# Mutating a nanobody against a cyanobacterial DUF7734 protein

The target is a DUF7734 domain-containing protein from Cyanophyceae, possibly just one domain of it, and the binder is a 121-residue nanobody.

Target sequence: MTNLPSLAARLENYTLKYPQEILLVHTLIDGEEDMVLVFKGFSSSLIRPTAYDPEVPVLPETAVVTSIDQLKSPYQPQSPQYIAQNISLESFIAKITALGL

Starting nanobody: QVQLVESGGGLVQAGGSLRLSCAASGFTDSIIASWWYRQAPGKEREWVAAIVRLNDRAWYADSVKGRFTISRDNAKNTVYLQMNSLKPEDTAVYYCNVLVYSDDDPNGHYWGQGTQVTVSA

Co-folded model of the target and the binder:
Amino acid sequence: MTNLPSLAARLENYTLKYPQEILLVHTLIDGEEDMVLVFKGFSSSLIRPTAYDPEVPVLPETAVVTSIDQLKSPYQPQSPQYIAQNISLESFIAKITALGL
Amino acid sequence: QVQLVESGGGLVQAGGSLRLSCAASGFTDSIIASWWYRQAPGKEREWVAAIVRLNDRAWYADSVKGRFTISRDNAKNTVYLQMNSLKPEDTAVYYCNVLVYSDDDPNGHYWGQGTQVTVSA
């Protein structure tokens, strides 16, 4: 057993350490697509209804992350400022692990 | 803040069509995603459709796929729900919901008051 936080918590912690960055997490939950925006320690689903139930995690442990995009804060939907796109989960986890996250 | 007003509801016969509108006012440049929900009497509110401002991709609940289309008009700050081939099961109050981006509060959801859709057999 490790003391590593959940994936969701690790991504949120990344955006707390680097508040100039936003993560856009592409995921499948039970075969259904979702996009989760992670910013300054918060996560918000852009597709999947979280329906005002605070006990249901926005990025559940059952999610299969298909890719992560990094963007610059502030979010600019008309002109998104990508740092990197289509990062594999493995690559991003390696990066944050090396950062002590 | 953002204010949302839904319109376009009404009474329609099964097989008919309606177009719902959700007009946003206030700090609308900060809206990053929009949803339609509905709630039938005695039932929990259910999600109907979503549209993401970043890429205008849209998603639908299985019960409405192929019949409903969500879209946006950025110039009018308005989100639409085109509802075709309506069924009595679609009878509900329809609500618009948006997520507003803020550097200090990225979880800012705003809701409209709802518009009634009634589909008669």

Residues are numbered sequentially along each chain, without an antibody numbering scheme. Every structure and effect described here is computed by a predictive model, not measured.

The starting design lays its three binding loops across the target's strands and neighbouring loops. In CDR1, Ile32, Ala33 and Trp35 gather around target Leu46. CDR2 reaches from target Glu33 to target Pro77 and Pro80, while CDR3 covers target Phe39, Phe42 and Ser44. Framework residues Tyr37 and Trp47 rest on target Pro49.

Each variant is made from the baseline, meaning the best design so far, and compared with it. All mutations are in the binder.

## Variant 1: CDR2

We begin with p.Val52Thr, p.Leu54Ala and p.Arg57Met. Val52 packs against target Met35 and Leu46, Leu54 meets target Pro80, and Arg57 forms a salt bridge with target Glu33.

With these mutations, predicted affinity falls. The model cannot place the variant confidently, so its contacts are unknown. Methionine cannot form the salt bridge and the other replacements offer less hydrophobic surface, so any could contribute.

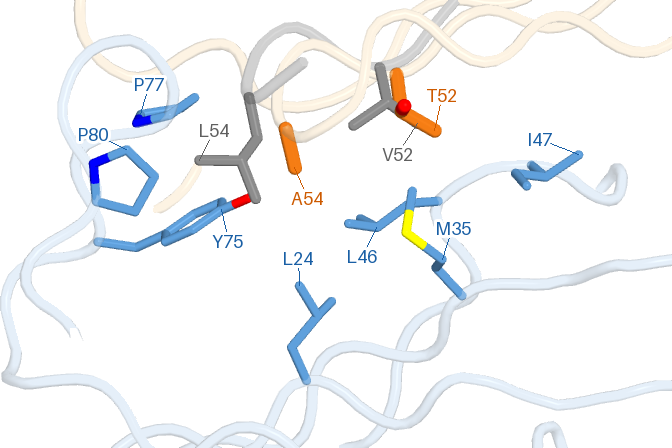
p.Leu54Ala and p.Val52Thr near target Met35, Leu46 and Pro80, with old side chains gray, new ones orange and target residues blue. Each close-up shows one of several predicted models, with close polar atoms joined by dashes; only those that persist from model to model count as bonds in the text.

## Variant 2: CDR1 and CDR2

Next come p.Ala33Ile, p.Trp35Leu and p.Trp59Tyr. Ala33 and Trp35 touch target Leu46, and Trp35 hydrogen-bonds to the target's Ile47 backbone. Trp59 lies against that isoleucine and hydrogen-bonds to target Glu33.

The result is probably a worse binder, and no reliable pose emerges. Tryptophan combines a broad ring with a hydrogen-bond donor, which leucine lacks and tyrosine positions differently. Isoleucine might also crowd the alanine's site.

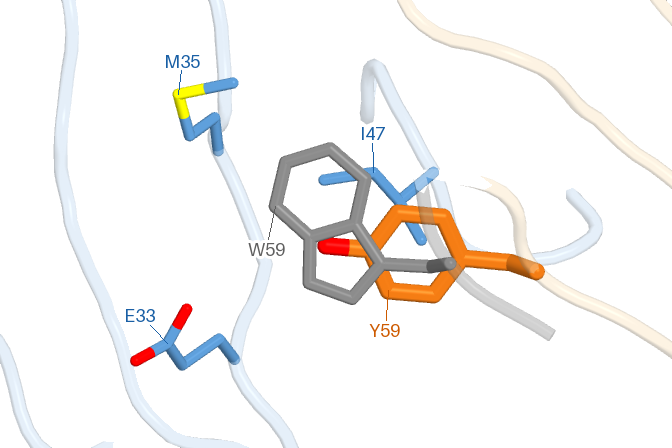
p.Trp59Tyr beside target Glu33, Met35 and Ile47.

## Variant 3: All three loops

This variant combines p.Ile32Arg, p.Ala50Gly and p.Pro106Tyr. Ile32 contacts target Leu46 and Tyr75, and Ala50 grazes target Leu46 and Ile47. Pro106 sits on target Phe39 and Phe42, its backbone hydrogen-bonded to target Ser44.

By the model's reckoning, it binds more weakly than the baseline. Its placement is uncertain, but a charge beside the target's leucine and the loss of proline's rigidity are plausible costs.

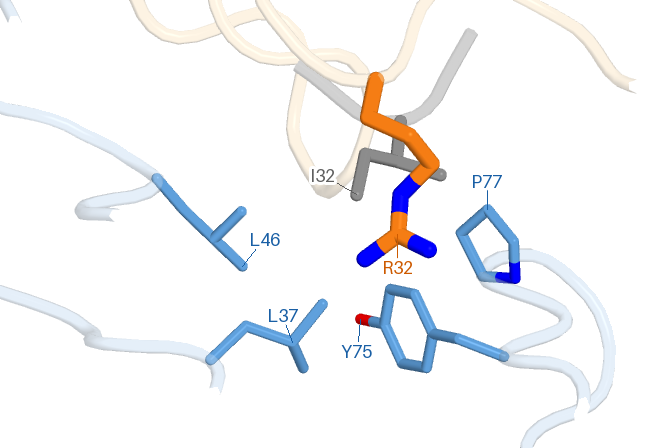
p.Ile32Arg beside target Leu37, Leu46 and Tyr75.

## Variant 4: All three loops

Here we have p.Ile32Asn, p.Leu54Ile and p.Leu99Phe. Ile32 leans on target Leu46 and Tyr75, Leu54 on target Pro80, and Leu99 only brushes target Ser44 and Leu46.

If these mutations were made, binding would probably be compromised. Without a dependable pose we can only infer that asparagine, like arginine, may be too polar for position 32.

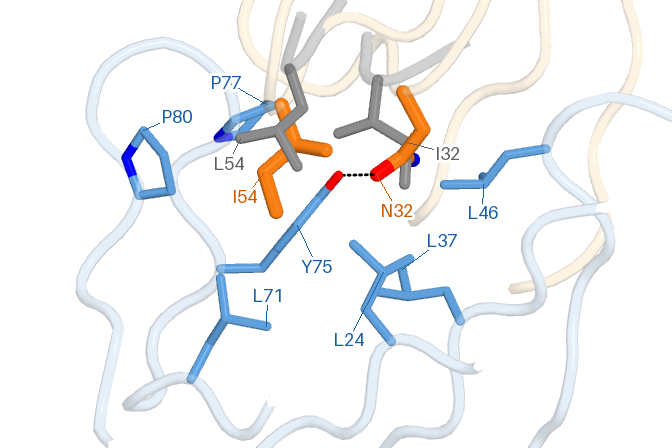
p.Leu54Ile and p.Ile32Asn near target Leu46, Tyr75 and Pro80.

## Variant 5: CDR2 and CDR3

Now p.Leu54Ile, at the contact with target Pro80, accompanies p.Asn107Tyr. Asn107 touches target Phe42 and hydrogen-bonds to target Ser44.

Relative to the baseline, the pair weakens the predicted association and leaves the pose unsettled. Isoleucine's earlier branch or tyrosine's bulk could be responsible. The starting design remains the baseline.

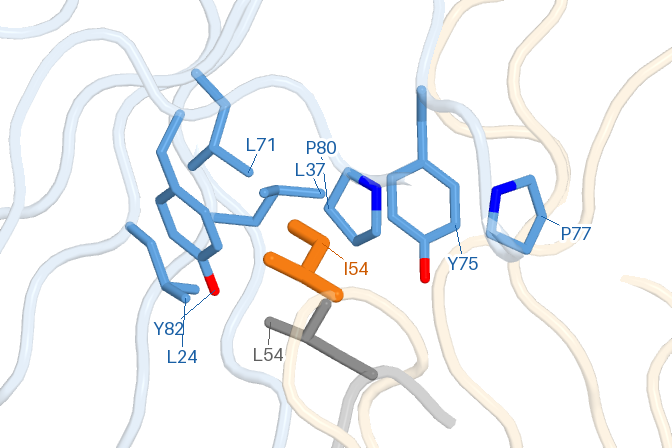
p.Leu54Ile near target Tyr75, Pro77 and Pro80.

## Variant 6: CDR3

The mutations are p.Asp103Glu and p.Asn107Ser. Asp103 hydrogen-bonds through its backbone to target Lys40, while Asn107 engages target Phe42 and Ser44.

With this pair, predicted affinity rises sharply. Glu103 keeps the backbone bond, adds a hydrogen bond to target Ser73 and packs against target Pro74. Ser107 only skims target Ser44, and Pro106 leaves target Phe39. Glutamate's longer reach is a likely explanation, though it is not tested alone. Both mutations enter the baseline.

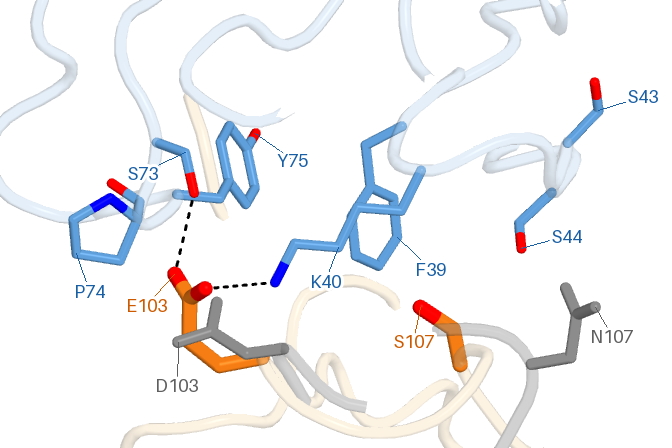
p.Asp103Glu and p.Asn107Ser near target Lys40, Ser44, Ser73 and Pro74.

## Variant 7: CDR2 and CDR3

We next pair p.Arg53Lys with p.Gly108Pro. Arg53 lies along target Pro77 and Gln78, whereas Gly108 has no stable target contact.

This is probably a much worse binder, with no trustworthy pose. Lysine preserves the charge, but proline sharply restricts the backbone and may reshape CDR3 even from outside the interface.

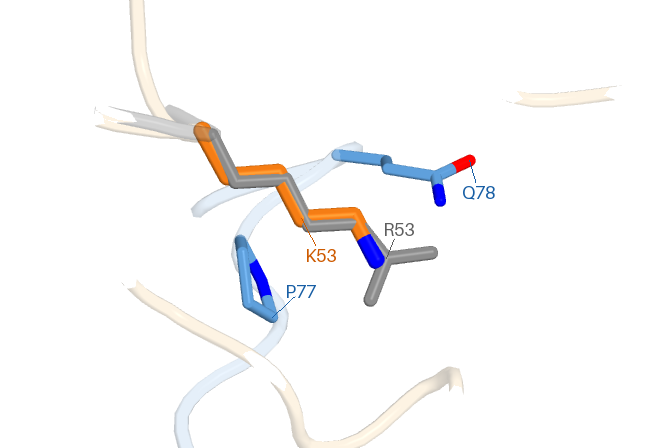
p.Arg53Lys beside target Pro77 and Gln78.

## Variant 8: CDR1 and CDR2

This variant carries p.Asp29Gln and p.Leu54Trp. Asp29 makes no lasting target contact, and Leu54 now rests on target Pro77 and Pro80.

The model reckons it a far weaker binder than the baseline and cannot settle its position. Tryptophan may be too large for the leucine's site, although an indirect effect on CDR1 is possible.

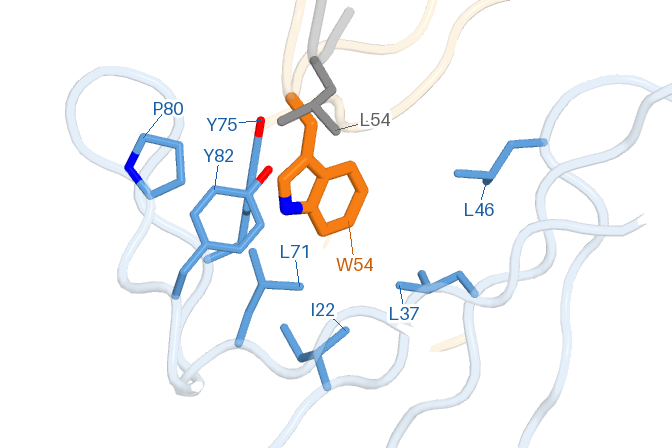
p.Leu54Trp near target Leu37, Tyr75, Pro80 and Tyr82.

## Variant 9: CDR3

Consider p.Tyr101Phe with p.Pro106Ile. Tyr101 packs among target Phe39, Pro74 and Tyr75 and hydrogen-bonds to the latter's backbone. Pro106 touches target Phe42.

If both were made, binding would probably be severely compromised. The pose is unreliable, so we cannot separate the missing hydroxyl from a possible loosening of the loop without proline.

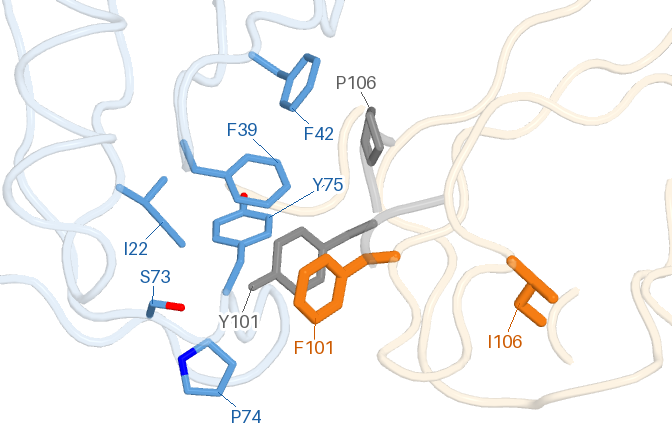
p.Tyr101Phe and p.Pro106Ile, overlaid on the earlier design's pose, near target Phe39, Phe42 and Tyr75.

## Variant 10: CDR2 and CDR3

Here p.Ala50Met joins p.Leu54Ile and p.Tyr101Val. Ala50 grazes target Ile47, Leu54 meets target Pro77 and Pro80, and Tyr101 lies against target Phe39, Pro74 and Tyr75.

Relative to the baseline, predicted association weakens greatly, with no convincing pose. Valine probably cannot span the aromatic ring's site, and methionine may crowd its neighbours. Ile54 has featured only in weaker variants, but never alone.

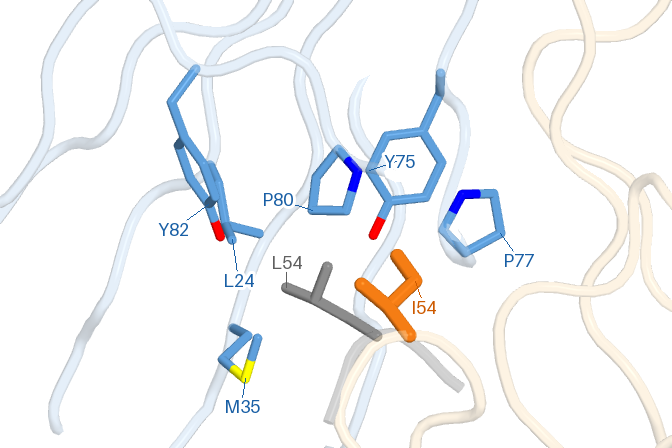
p.Leu54Ile, overlaid on the earlier design's pose, near target Tyr75, Pro77 and Pro80.

## Variant 11: CDR2 and CDR3

The next pair is p.Trp59Phe and p.Leu99Ser. Trp59 hydrogen-bonds to target Glu33 and packs against it and target Ile47. Leu99 lightly touches target Ser44, Ser45 and Leu46.

With these changes, predicted affinity falls steeply and the placement becomes doubtful. Phenylalanine cannot donate the hydrogen bond, and serine may remove packing that supports CDR3.

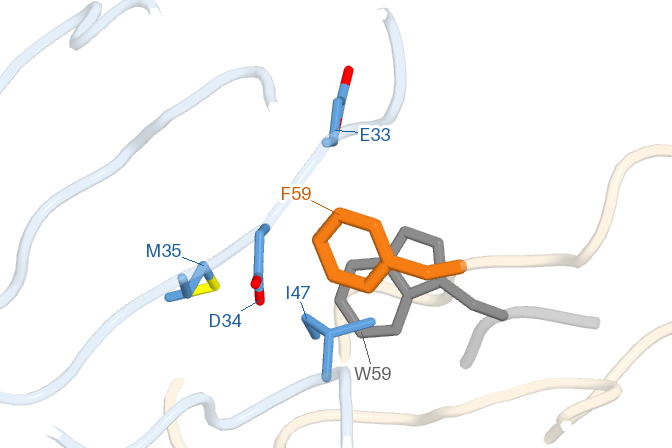
p.Trp59Phe beside target Glu33, Met35 and Ile47.

## Variant 12: CDR2 and CDR3

Now p.Leu54Arg alters the contact with target Pro77 and Pro80, while p.Gly108Ser changes a residue with no steady target partner.

The combination probably makes a much worse binder, which the model cannot dock with confidence. A long, charged side chain may suit the proline surface poorly, or CDR3 may need glycine's flexibility.

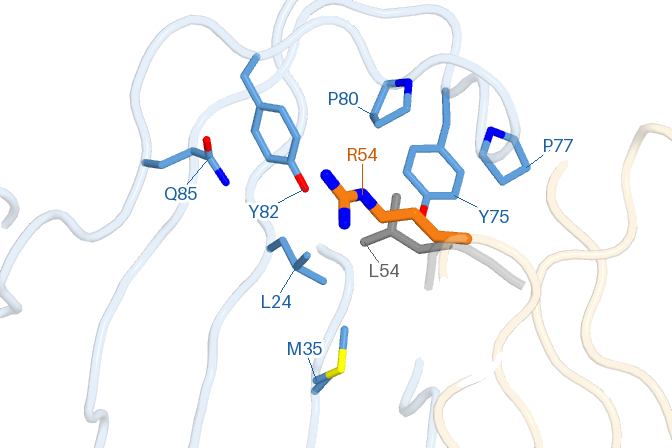
p.Leu54Arg, overlaid on the earlier design's pose, near target Tyr75, Pro77 and Pro80.

## Variant 13: CDR2

Two arginines change in p.Arg53Asn and p.Arg57Lys. Arg53 contacts target Pro77 and Gln78, and Arg57 pairs with target Glu33.

By the model's reckoning, binding is far weaker, and the pose is unresolved. Lysine keeps the charge but may not reproduce arginine's forked grip on glutamate; asparagine's share is unknown. Variant 6 remains the baseline.

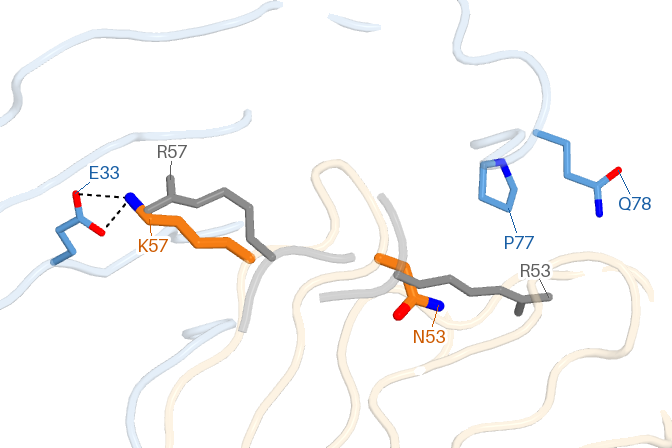
p.Arg53Asn and p.Arg57Lys near target Glu33, Pro77 and Gln78.

## Variant 14: CDR2 and CDR3

This variant combines p.Asn55Asp, p.Ala58Gly and the reversion p.Ser107Asn. Neither Asn55 nor Ala58 holds a target contact, and Ser107 skims target Ser44.

If these were made, binding would probably be improved. Asn107 regains its hydrogen bond to target Ser44, Asp55 meets target Met35, and Gly58 stays clear. Val52, Leu54 and Tyr101 add contacts with target Ile47, Tyr75 and Ile22, respectively. The restored bond and a subtly reseated CDR2 may both help. All three mutations are carried forward.

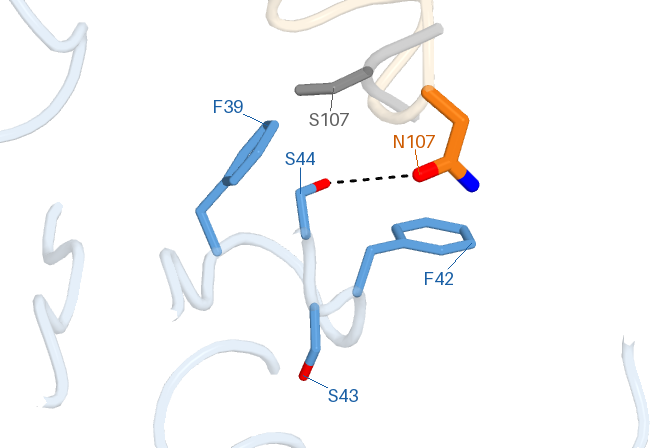
p.Ser107Asn beside target Phe42 and Ser44.

## Variant 15: CDR2 and CDR3

Next are p.Arg53Ser and p.Ser102Asn. Arg53 rests on target Pro77, while Ser102 makes glancing contact with target Phe39.

Relative to the baseline, the pair greatly strengthens the predicted association. Ser53 keeps the proline contact and hydrogen-bonds to target Tyr75, while Asn102 remains peripheral. Ser30 gains target Pro77, as does Leu54, and Ile32 trades that proline for target Leu37. The recent contacts of Val52 and Tyr101 with target Ile47 and Ile22 disappear. A small residue at 53 may let the loops nestle better, though its effect is not isolated. This becomes the baseline.

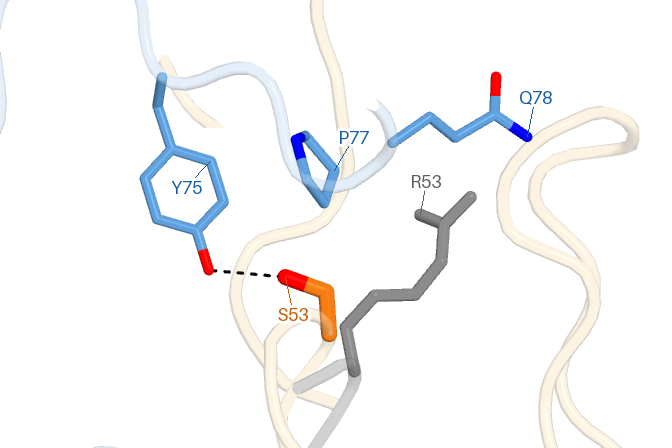
p.Arg53Ser beside target Tyr75, Pro77 and Gln78.

## Variant 16: CDR1 and CDR3

Here p.Ile32Leu accompanies p.Tyr101Phe. Ile32 contacts target Leu37, Leu46 and Tyr75, and Tyr101 contacts target Phe39, Pro74 and Tyr75.

With both, predicted affinity stays about where it was. The replacements retain these contacts, Phe101 adds target Ile22, and Asp104 forms a salt bridge with target Lys40. The hydroxyl seems dispensable here, casting suspicion on p.Pro106Ile in variant 9, albeit in a different background. Neither mutation is kept.

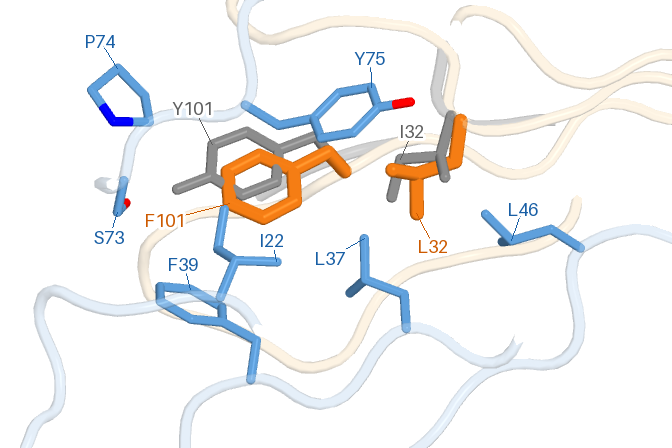
p.Tyr101Phe and p.Ile32Leu near target Ile22, Phe39, Leu46 and Tyr75.

## Variant 17: All three loops

We turn to p.Ala33Ser, p.Ser53Thr and p.Tyr101Trp. Ala33 touches target Leu46, Ser53 engages target Tyr75 and Pro77, and Tyr101 sits against target Phe39, Pro74 and Tyr75.

The change is probably neutral. Ser33 adds a hydrogen bond to the target's Leu46 backbone and Trp101 also reaches target Ile22. Thr53 keeps the proline contact but loses the hydrogen bond, and other CDR2 packing thins. Gains and losses may cancel, and the baseline stands.

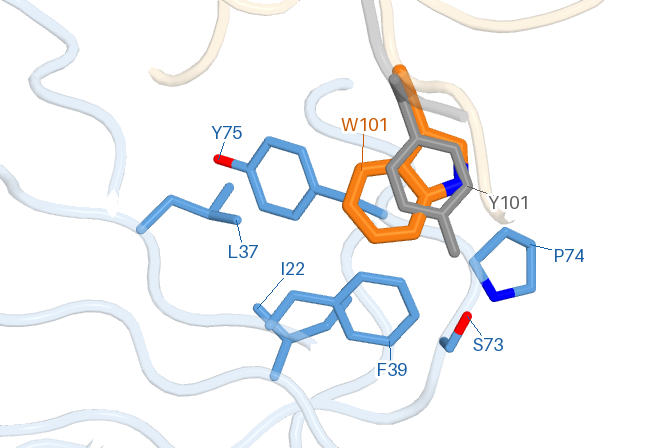
p.Tyr101Trp near target Ile22, Phe39, Pro74 and Tyr75.

## Variant 18: CDR1 and CDR3

The mutations are p.Trp35Met and p.Pro106Val. Trp35 packs against target Leu46 and hydrogen-bonds to the target's Ile47 backbone, while Pro106 touches target Phe42.

The model reckons this a far weaker binder. Val106 keeps its contact, but Met35 merely brushes target Ile47, whose backbone now bonds to the binder's Trp47. Ser53 loses its hydrogen bond, and binder Asp62 approaches the like-charged target Glu32. Losing the tryptophan may shift the whole binder, although the proline could matter too.

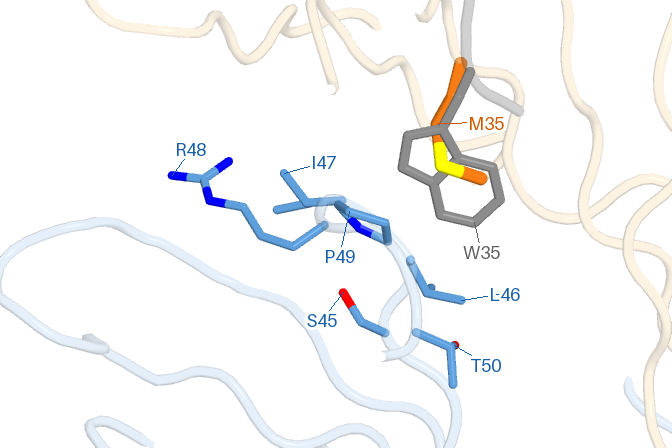
p.Trp35Met beside target Leu46, Ile47 and Pro49.

## Variant 19: CDR1 and CDR3

This variant carries p.Asp29Phe, p.Ile32Leu and p.Leu99Arg. Asp29 has no steady target contact, Ile32 meets target Leu37, Leu46 and Tyr75, and Leu99 grazes target Ser44 and Leu46.

If these were made, binding would probably be badly compromised. Phe29 stays clear of the target, Arg99 hydrogen-bonds to target Ser44, and Leu32 loses target Leu46. Glu103 swaps its backbone bond to target Lys40 for a salt bridge. Since Leu32 was tolerated in variant 16, arginine disturbing the packing around target Leu46 is a plausible cause, with Phe29 not excluded.

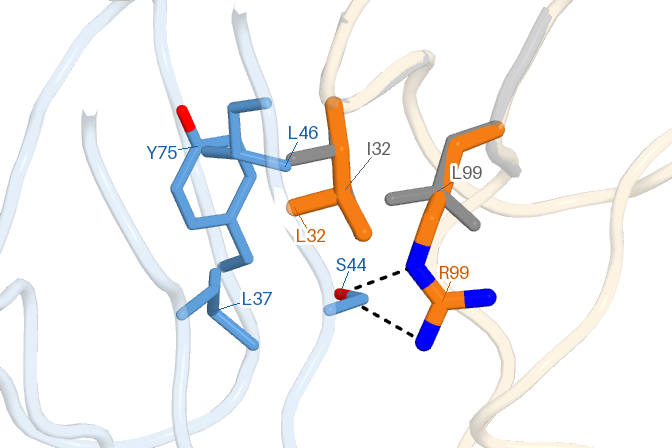
p.Ile32Leu and p.Leu99Arg near target Leu37, Ser44, Leu46 and Tyr75.

## The resulting design

Variant 15 is the best overall, with a confidently modelled interface and much stronger predicted binding than the start. It carries p.Arg53Ser, p.Asn55Asp, p.Ala58Gly, p.Ser102Asn and p.Asp103Glu.

Final nanobody: QVQLVESGGGLVQAGGSLRLSCAASGFTDSIIASWWYRQAPGKEREWVAAIVSLDDRGWYADSVKGRFTISRDNAKNTVYLQMNSLKPEDTAVYYCNVLVYNEDDPNGHYWGQGTQVTVSA

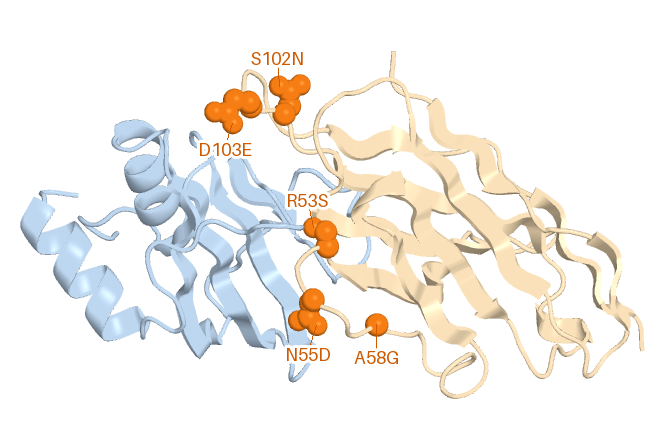
The final complex, with the target pale blue, the binder pale orange and side chains that differ from the start as orange spheres.

## What this target wants

Because mutations always come in groups, individual preferences are inferences. The predictions favor hydrophobic packing around target Leu46 and Ile47, with isoleucine or leucine at binder position 32, a small residue at 33, Val52 and Trp35. They also favor keeping Arg57 and Trp59 against target Glu33.

Along the target loop from Ser73 to Pro80, the modelled preferences are serine or threonine at binder position 53, Leu54, and an aromatic ring at 101, where tyrosine, phenylalanine and tryptophan all appear tolerable. Glu103 by target Lys40 and Pro106 on target Phe42 complete the CDR3 side.

The predictions discourage polar residues at binder position 32, replacing Trp35 or Trp59, and disturbing Leu54, Leu99, Pro106 or Gly108. An extra hydrogen bond or salt bridge is not expected to help if the surrounding packing suffers.